Scientist: The target is dTDP-4-dehydrorhamnose 3,5-epimerase from Bacteroidota: MKFEPTDIAGLTVIHYQPFADARGGFVKTIHRESFEQEGLEWQFAESYFSISARDVIRGMHFQVPPHDHDKLVHVVKGSIIDVVLDIRNDAPTYGSWVATLLNDENRKALYIGKGLAHGFLSLEPDTIVEYHTTTQQHKACEGGVLWNSFGYEWPVAAPVLSERDKGFAAFSHAQTWFA

The starting design is a 94-residue minibinder: SEAERRRMEEKLAELMLDSMRRSIPPEIETVVEEEVEDSDDELIIVYRVRDADNLGGEPLQTLVFVFDKKDPRPQVTVVAQRDGKTKTAKINLN

The predicted pose of the binder on its target:
């Protein structure tokens, strides 16, 4: 697998190396030695997946200290536009975002470091996104930023969101999101 | 490969066209015009979604996809126009 930095420190694109034969395909998603060489965590406390209809937006999600975490995100089936927002108030890229196409053809993943908020737009029905996090869910540390409040113009006309995600506070440069 | 990249670019453009068309009331019959400019520097795909009962009028929606062929970290720029409003999105493809 190959690792590519982005303009946001702590956000890394991972290029998986799929193998295919007469049985189908195989994708190694986590490899200790490769992750260690890049300074990434490979011990995850929790893993889960979501199944999303087309035009669904999930986000923007994060956890704050002491239960902040790194998050590995990849698409098992379907397509997403994954959007990562820098909420580290002291970072030179505070309030910047990166939008990346992840799907079951390009076999890319994102390694999303602490202090970065994550969301995505599902482009296909039954899109399966798998997550690995370095800490468990901790409800008191969960946070969110309103999906359409930081300047990214999502390429969707009528998105579907949960009530929780619609209720997040709007992004503001004067607001402290993550210490 | 070049062929795999082109297939992905076309798939993305089609998925976004389908998403944007779903906002049009279903009782309105539409026609989609496609224009493609494929040069050494760029692939440009334009979709114009028209009301079938008013083909000479302004499109209901216009989508422009600009794929830069020369950038080693390629992005697509998507420009969507609807109801006099313009949205622009950039998406990393590499």
């Amino acid at each position: 697998m190959k690792f590519e930095p982005t303009d946001i420190a702590g956000l890394t694109v991972i290029h998986y190396q799929p193998f295919a034969d007469a049985r189908g395909g195989f994708v190694k998603t986590i490899h200790r030695e490769s992750f260690e060489q890049e300074g990434l965590e490979w011990q995850f406390a929790e893993s889960y997946f979501s199944i999303s209809a087309r035009d669904v937006i999930r986000g923007m999600h994060f956890q704050v200290p002491p239960h902040d975490h790194d998050k590995l995100v990849h698409v098992v089936k379907g397509s997403i536009i994954d959007v990562v927002l820098d909420i580290r108030n002291d970072a030179p890229t505070y309030g910047s975002w990166v939008a990346t196409l992840l799907n079951d053809e390009n076999r890319k993943a994102l390694y999303i470091g602490k202090g970065l908020a994550h969301g995505f737009l599902s482009l296909e029905p039954d899109t399966i996104v798998e997550y690995h996090t370095t800490t468990q869910q901790h409800k008191a540390c969960e946070g969110g930023v309103l999906w359409n409040s930081f300047g990214y113009e999502w390429p969707v006309a009528a998105p579907v969101l949960s009530e929780r995600d619609k209720g997040f506070a709007a992004f503001s440069h004067a607001q402290t999101w993550f210490a | 490969s070049e062929a795999e990249r082109r297939r992905m670019e076309e798939k993305l453009a089609e998925l976004m066209l389908d998403s944007m068309r779903r906002s049009i009331p279903p009782e309105i019959e539409t026609v989609v015009e496609e224009e493609v400019e494929d040069s050494d520097d760029e692939l440009i795909i334009v979709y114009r979604v028209r009301d079938a009962d008013n083909l000479g009028g302004e499109p209901l929606q216009t989508l422009v996809f600009v794929f830069d062929k020369k950038d080693p970290r390629p992005q697509v720029t998507v420009v969507a126009q609807r109801d006099g409003k313009t949205k622009t999105a950039k998406i990393n493809l590499n």

Where does it sit?

Colleague: All structures and outcomes here are computed predictions, not measurements. The binder's fifth strand pairs with the target's backbone at Ala99 and Leu101. Together with the first helix, it covers the target's nonpolar Ile81, Leu101 and Pro155, while that helix also forms salt bridges to target Asp55, Glu105 and Glu124.

Scientist: What does swapping the binder's Asn94 to Tyr do?

Colleague: It is predicted to be neutral, so Asn stays. This terminal residue loses its hydrogen bond to target Glu4, which seems dispensable, while its backbone still bonds to target Lys108.

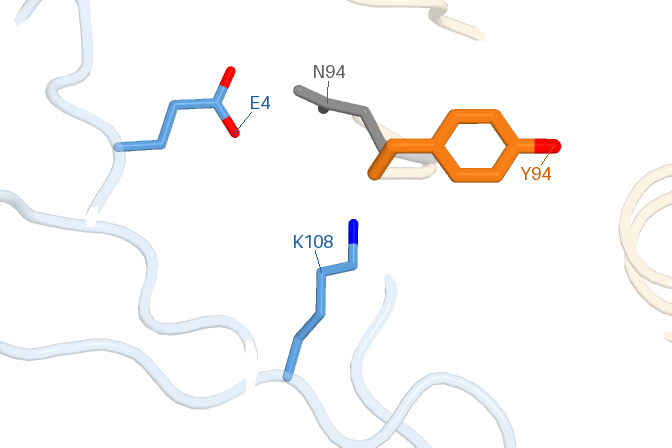
Asn94 to Tyr, with the old side chain gray, the new one orange, and target Glu4 and Lys108 blue. The close-ups each come from a single predicted structure, whose polar contacts are dashed; some don't hold up in repeat predictions, and the text doesn't count them.

Scientist: And Lys90 to Trp, in the fifth strand?

Colleague: Predicted binding is weaker, so Lys stays. Lys only grazes target Ala99 and Tyr152, whereas Trp rests against target Trp97. Binder Lys87 gains hydrogen bonds and binder Arg73 loses one, leaving no clear explanation.

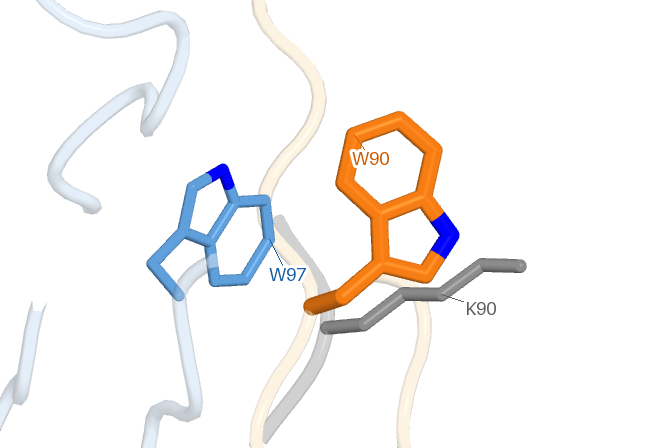
Lys90 to Trp, beside target Trp97.

Scientist: What about Lys11 to Leu with Leu93 to Ser?

Colleague: Predicted affinity decreases sharply, and the mutant, which has no reliable placement, is dropped. In the helix, Lys11 forms salt bridges with target Glu105 and Glu124; in the tail, Leu93 covers target Leu101. Losing either the charge or the nonpolar cover could be responsible.

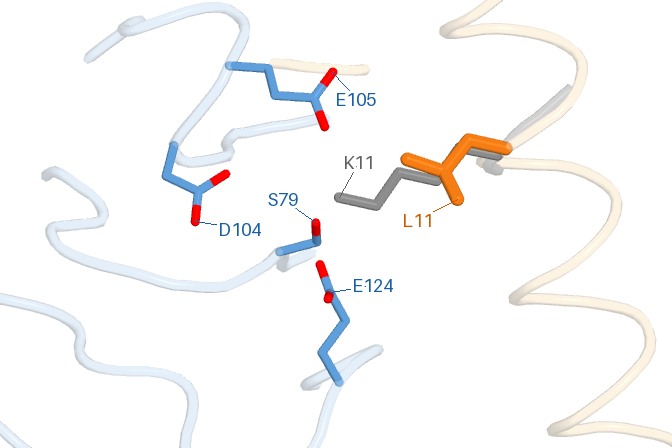
Lys11 to Leu, overlaid on the earlier design's pose, with target Ser79, Asp104, Glu105 and Glu124.

Scientist: How does Ile91 to Leu fare?

Colleague: Predicted binding is far weaker, with no dependable bound structure. Ile91, which stays, fits against target Ile81, Thr100 and Leu101. Leu is the same size but branches farther from the backbone, so shape, or Ile's preference for strands, probably matters.

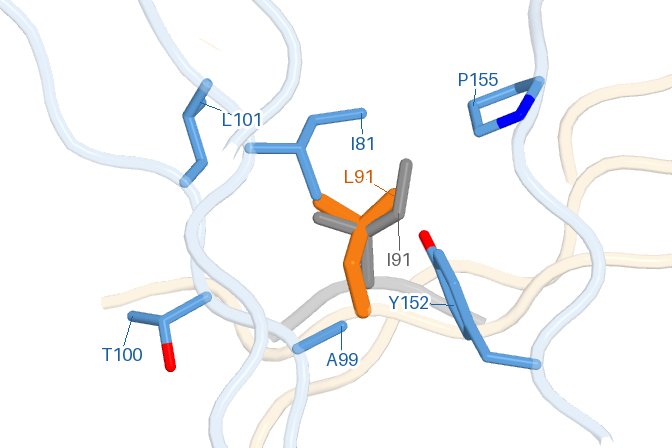
Ile91 to Leu, among target Ile81, Thr100, Leu101 and neighbors.

Scientist: And Ala89 to Ser, on the same strand?

Colleague: The modelled interface improves greatly, making this the best design so far. Ser keeps Ala's contact with target Pro155 and adds a hydrogen bond to the backbone of target Glu153. Binder Lys87 also gains bonds to the target backbone at Trp154 and Val156, but those appear in the Trp90 mutant too, so the small hydroxyl is the likelier cause.

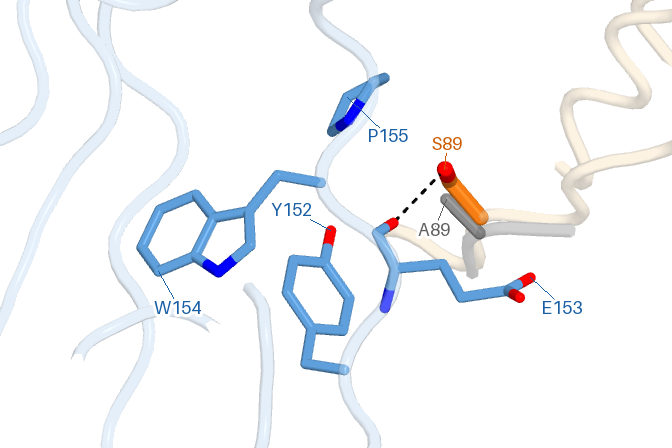
Ala89 to Ser, beside target Tyr152, Glu153, Trp154 and Pro155.

Scientist: What about taking that Ser89 to Met?

Colleague: That is predicted to be strongly deleterious, so Ser stays. The binder's position becomes uncertain. Met lacks the hydroxyl that bonds to target Glu153 and is probably too long for the space beside target Pro155.

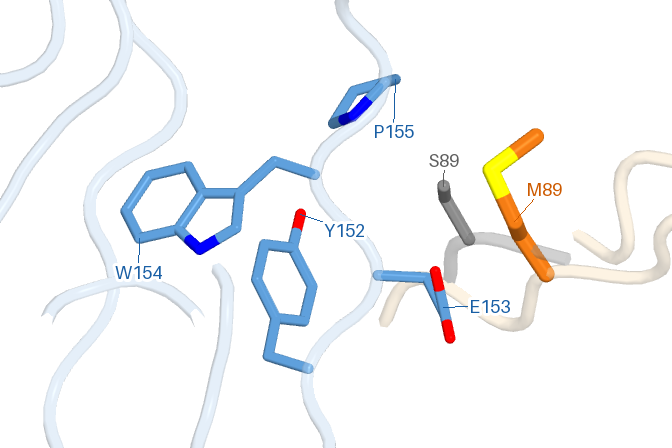
Ser89 to Met, with target Tyr152 through Pro155.

Scientist: In the helix, what does Met16 to Leu do?

Colleague: Predicted affinity increases, and Leu joins Ser89 in the best design so far. Met touches target Ile81 and Pro155, while Leu keeps only Pro155. The contacts don't explain the gain, though a less flexible side chain may cost less to hold still.

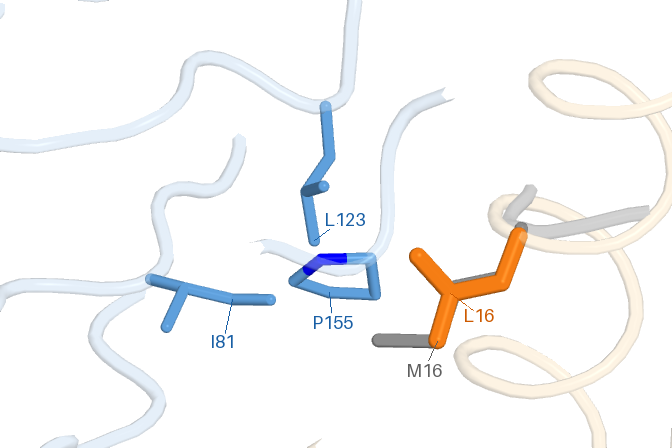
Met16 to Leu, near target Ile81, Leu123 and Pro155.

Scientist: And Lys90 to Ala with Asn94 to Gln?

Colleague: The modelled interface deteriorates, so neither is kept. Both positions retain their backbone hydrogen bonds, to target Tyr152 and Lys108 respectively, so the contacts offer no reason and neither swap can be singled out.

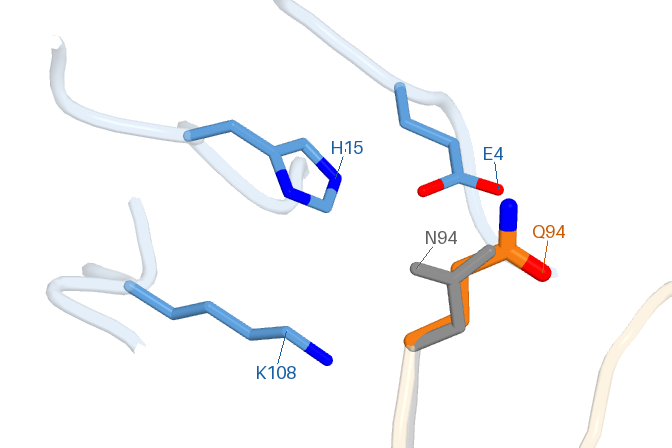
Asn94 to Gln, with target Glu4, His15 and Lys108.

Scientist: What if Lys90 to Ala comes with Arg7 to Tyr?

Colleague: Predicted binding is weaker than for the best design so far, and both are dropped. In the helix, Tyr replaces Arg7's salt bridge to target Glu105 with a hydrogen bond and packing; Ala90 keeps its backbone bond. Every mutant lacking Lys90 has fared worse, so its charge may suit this acidic site, although Ala90 is never tested alone.

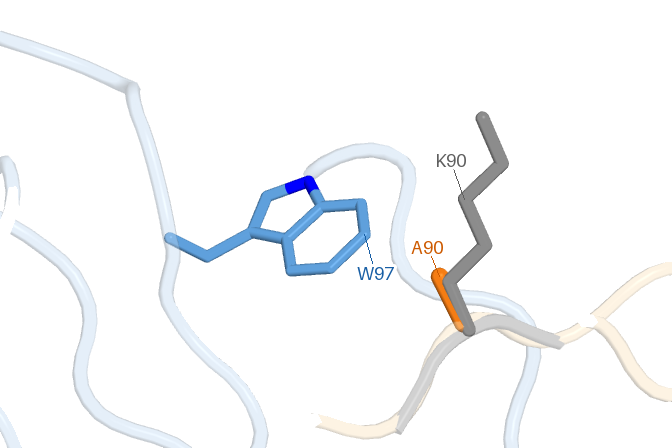
Lys90 to Ala, beside target Trp97.

Scientist: How about Lys87 to Arg, in the fifth strand?

Colleague: Predicted affinity is essentially unchanged, and Lys remains. Both long, positive side chains lie against target Glu153 and donate hydrogen bonds to the target backbone at Trp154 and Val156.

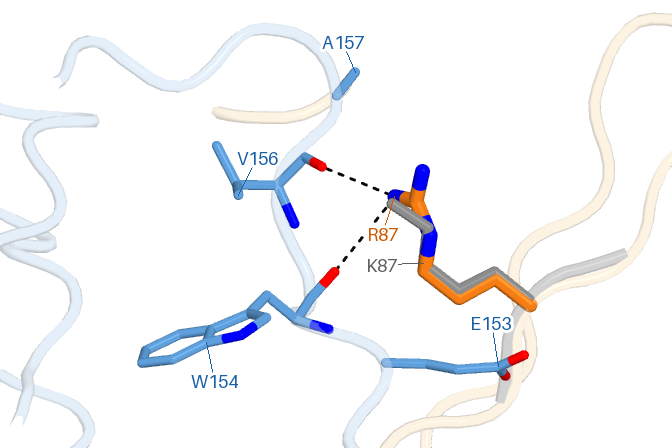
Lys87 to Arg, with target Glu153, Trp154, Val156 and Ala157.

Scientist: And Met8 to Asn, in the helix?

Colleague: The swap is predicted to be neutral and isn't adopted. Met contacts target Leu101, Glu105 and Asn106, while Asn just brushes Glu105. Salt bridges from binder Arg7 to target Glu105 and binder Lys11 to target Glu124 also disappear, suggesting this edge is forgiving.

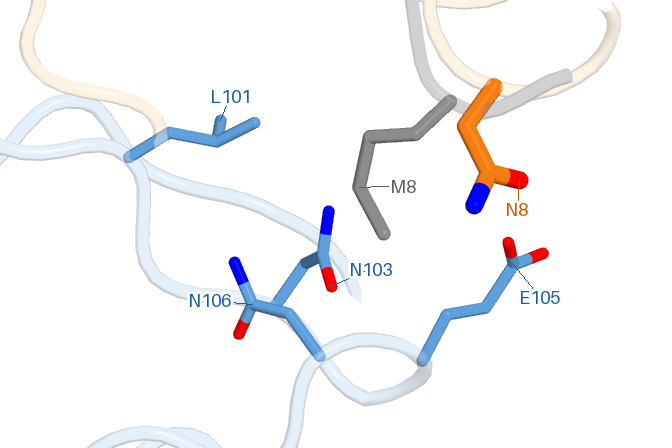
Met8 to Asn, near target Leu101, Asn103, Glu105 and Asn106.

Scientist: What about Ser19 to Tyr with Lys87 to His?

Colleague: Predicted binding is much weaker, with no trustworthy pose, so both are discarded. Tyr may crowd the spot where the helix's Ser19 hydrogen-bonds to target Asp55, and His may fall short of the target backbone that Lys87 reaches. Their effects can't be separated.

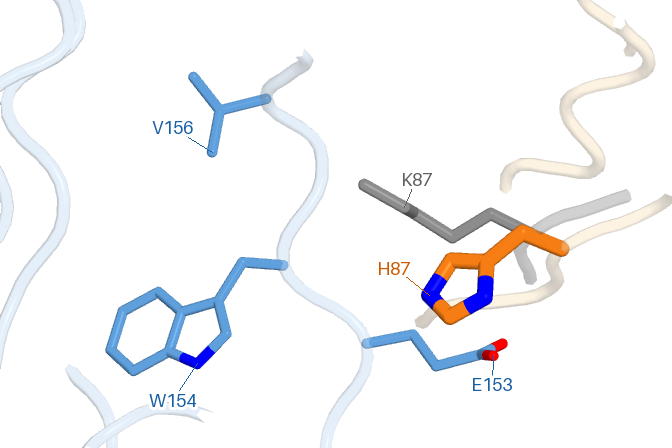
Lys87 to His, overlaid on the earlier design's pose, with target Glu153, Trp154 and Val156.

Scientist: How does Leu16 to Phe fare?

Colleague: The modelled interface deteriorates markedly, so Leu stays. Phe reaches target Ile81 and Leu123 as well as Pro155, yet Leu, touching only Pro155, outperforms both Phe and Met. Perhaps a compact side chain lets the helix seat better.

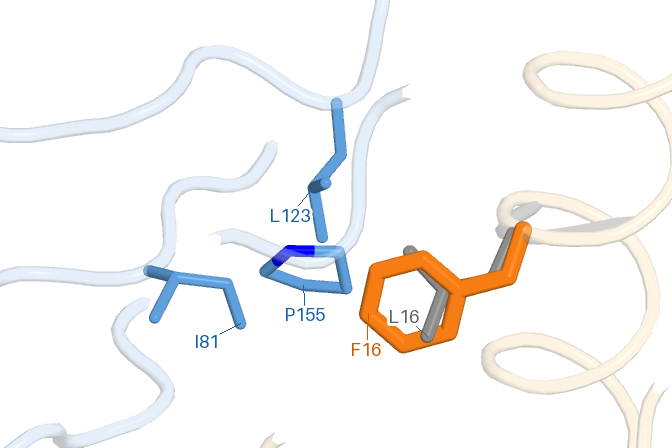
Leu16 to Phe, near target Ile81, Leu123 and Pro155.

Scientist: And Met20 to Phe with Arg82 to Tyr?

Colleague: Predicted binding is stronger, and both enter the best design so far. On the helix, Phe20 covers target Pro155, Val156 and Ala157, as Met does, but its rigid ring may fit that nonpolar loop better. On the fourth strand, Tyr82 rests on target Ala157, which Arg scarcely reaches. Either could contribute.

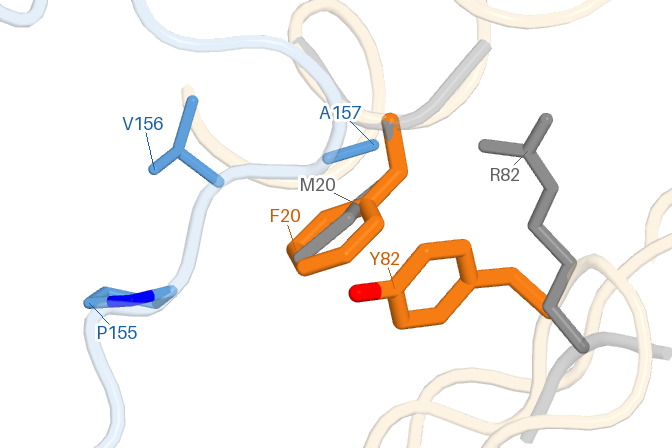
Met20 to Phe and Arg82 to Tyr, with target Pro155, Val156 and Ala157.

Scientist: What does Tyr82 to Asn do?

Colleague: Predicted affinity holds about level, and Tyr is retained. Asn gives up most of the contact with target Ala157, and binder Lys87 and Lys90 lose hydrogen bonds to target Trp154 and Tyr152 respectively. Tyr's ring thus seems unnecessary, and the preceding gain may come from Phe20 or from removing Arg82.

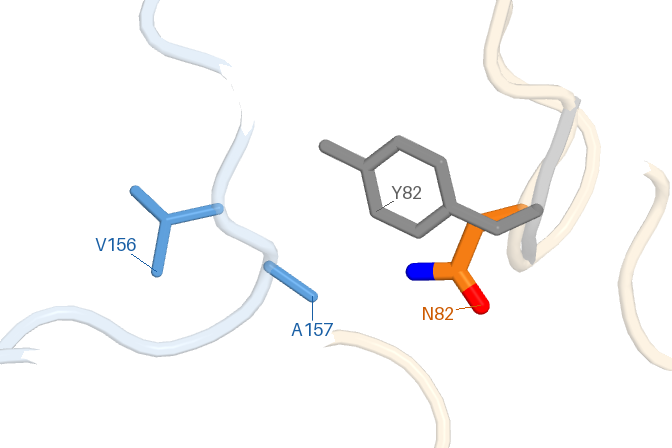
Tyr82 to Asn, beside target Val156 and Ala157.

Scientist: How about Leu93 to Met?

Colleague: It is predicted to be neutral, so Leu stays. Either nonpolar residue covers target Leu101 and keeps the tail's backbone bond to target Lys108.

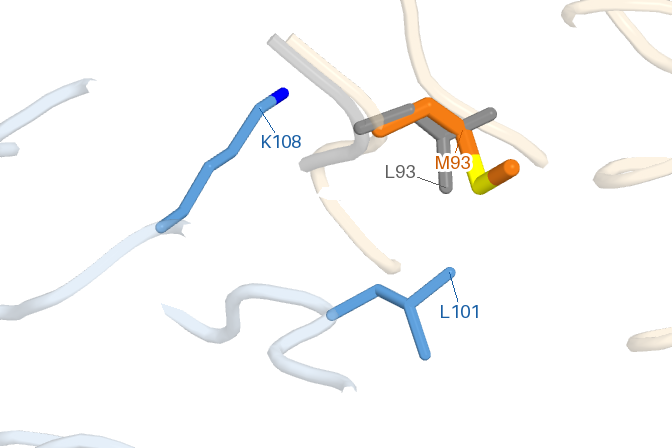
Leu93 to Met, with target Leu101 and Lys108.

Scientist: And Leu12 to Ile?

Colleague: Predicted binding is about the same, and Leu remains. Both meet target Leu101 from the helix, so branching seems to matter less here than at binder position 91.

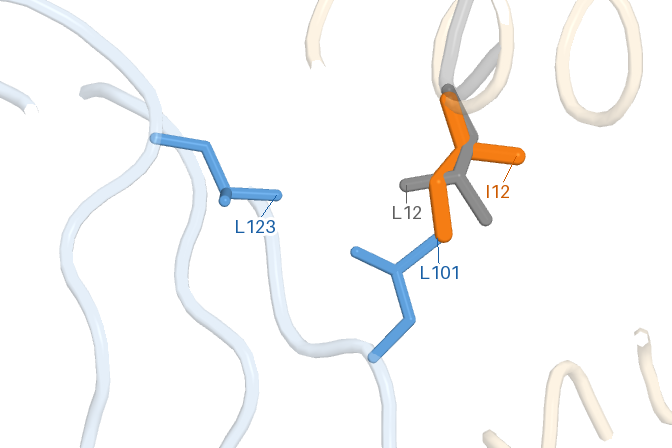
Leu12 to Ile, near target Leu101 and Leu123.

Scientist: Which design is best overall?

Colleague: The one combining Met16 to Leu, Met20 to Phe, Arg82 to Tyr and Ala89 to Ser, with far stronger predicted binding than the start: SEAERRRMEEKLAELLLDSFRRSIPPEIETVVEEEVEDSDDELIIVYRVRDADNLGGEPLQTLVFVFDKKDPRPQVTVVAQYDGKTKTSKINLN

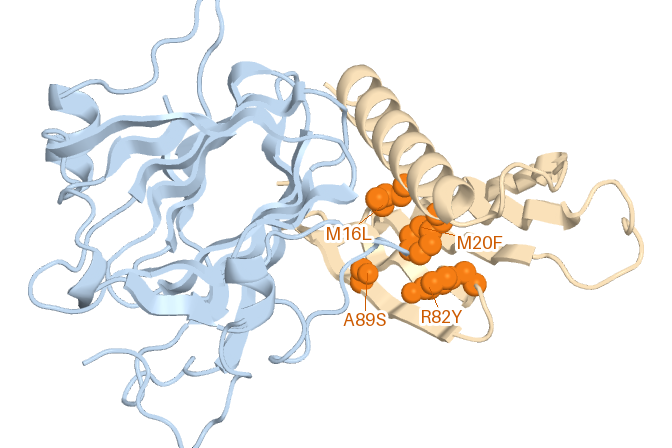
The final complex, with the target pale blue, the binder pale orange, and side chains that differ from the start as orange spheres.

Scientist: What does this target want from a binder?

Colleague: The predictions favor a strand paired with the target's backbone, carrying Ile at 91, a small hydrogen-bonding Ser at 89, Lys at 90, and Lys or Arg at 87. On the binder's helix, they favor compact Leu16 and probably Phe20 against the target's Pro155 loop. Binder positions 8, 82 and 94 look tolerant, and 12 and 93 accept similar nonpolar residues.

They disfavor Phe16, Met89, Trp90 and Leu91 in the binder, and extra bulk or contact is no guarantee of a gain. They also lean toward keeping its Lys11, Ser19 and a nonpolar residue at 93, though that evidence comes from paired swaps.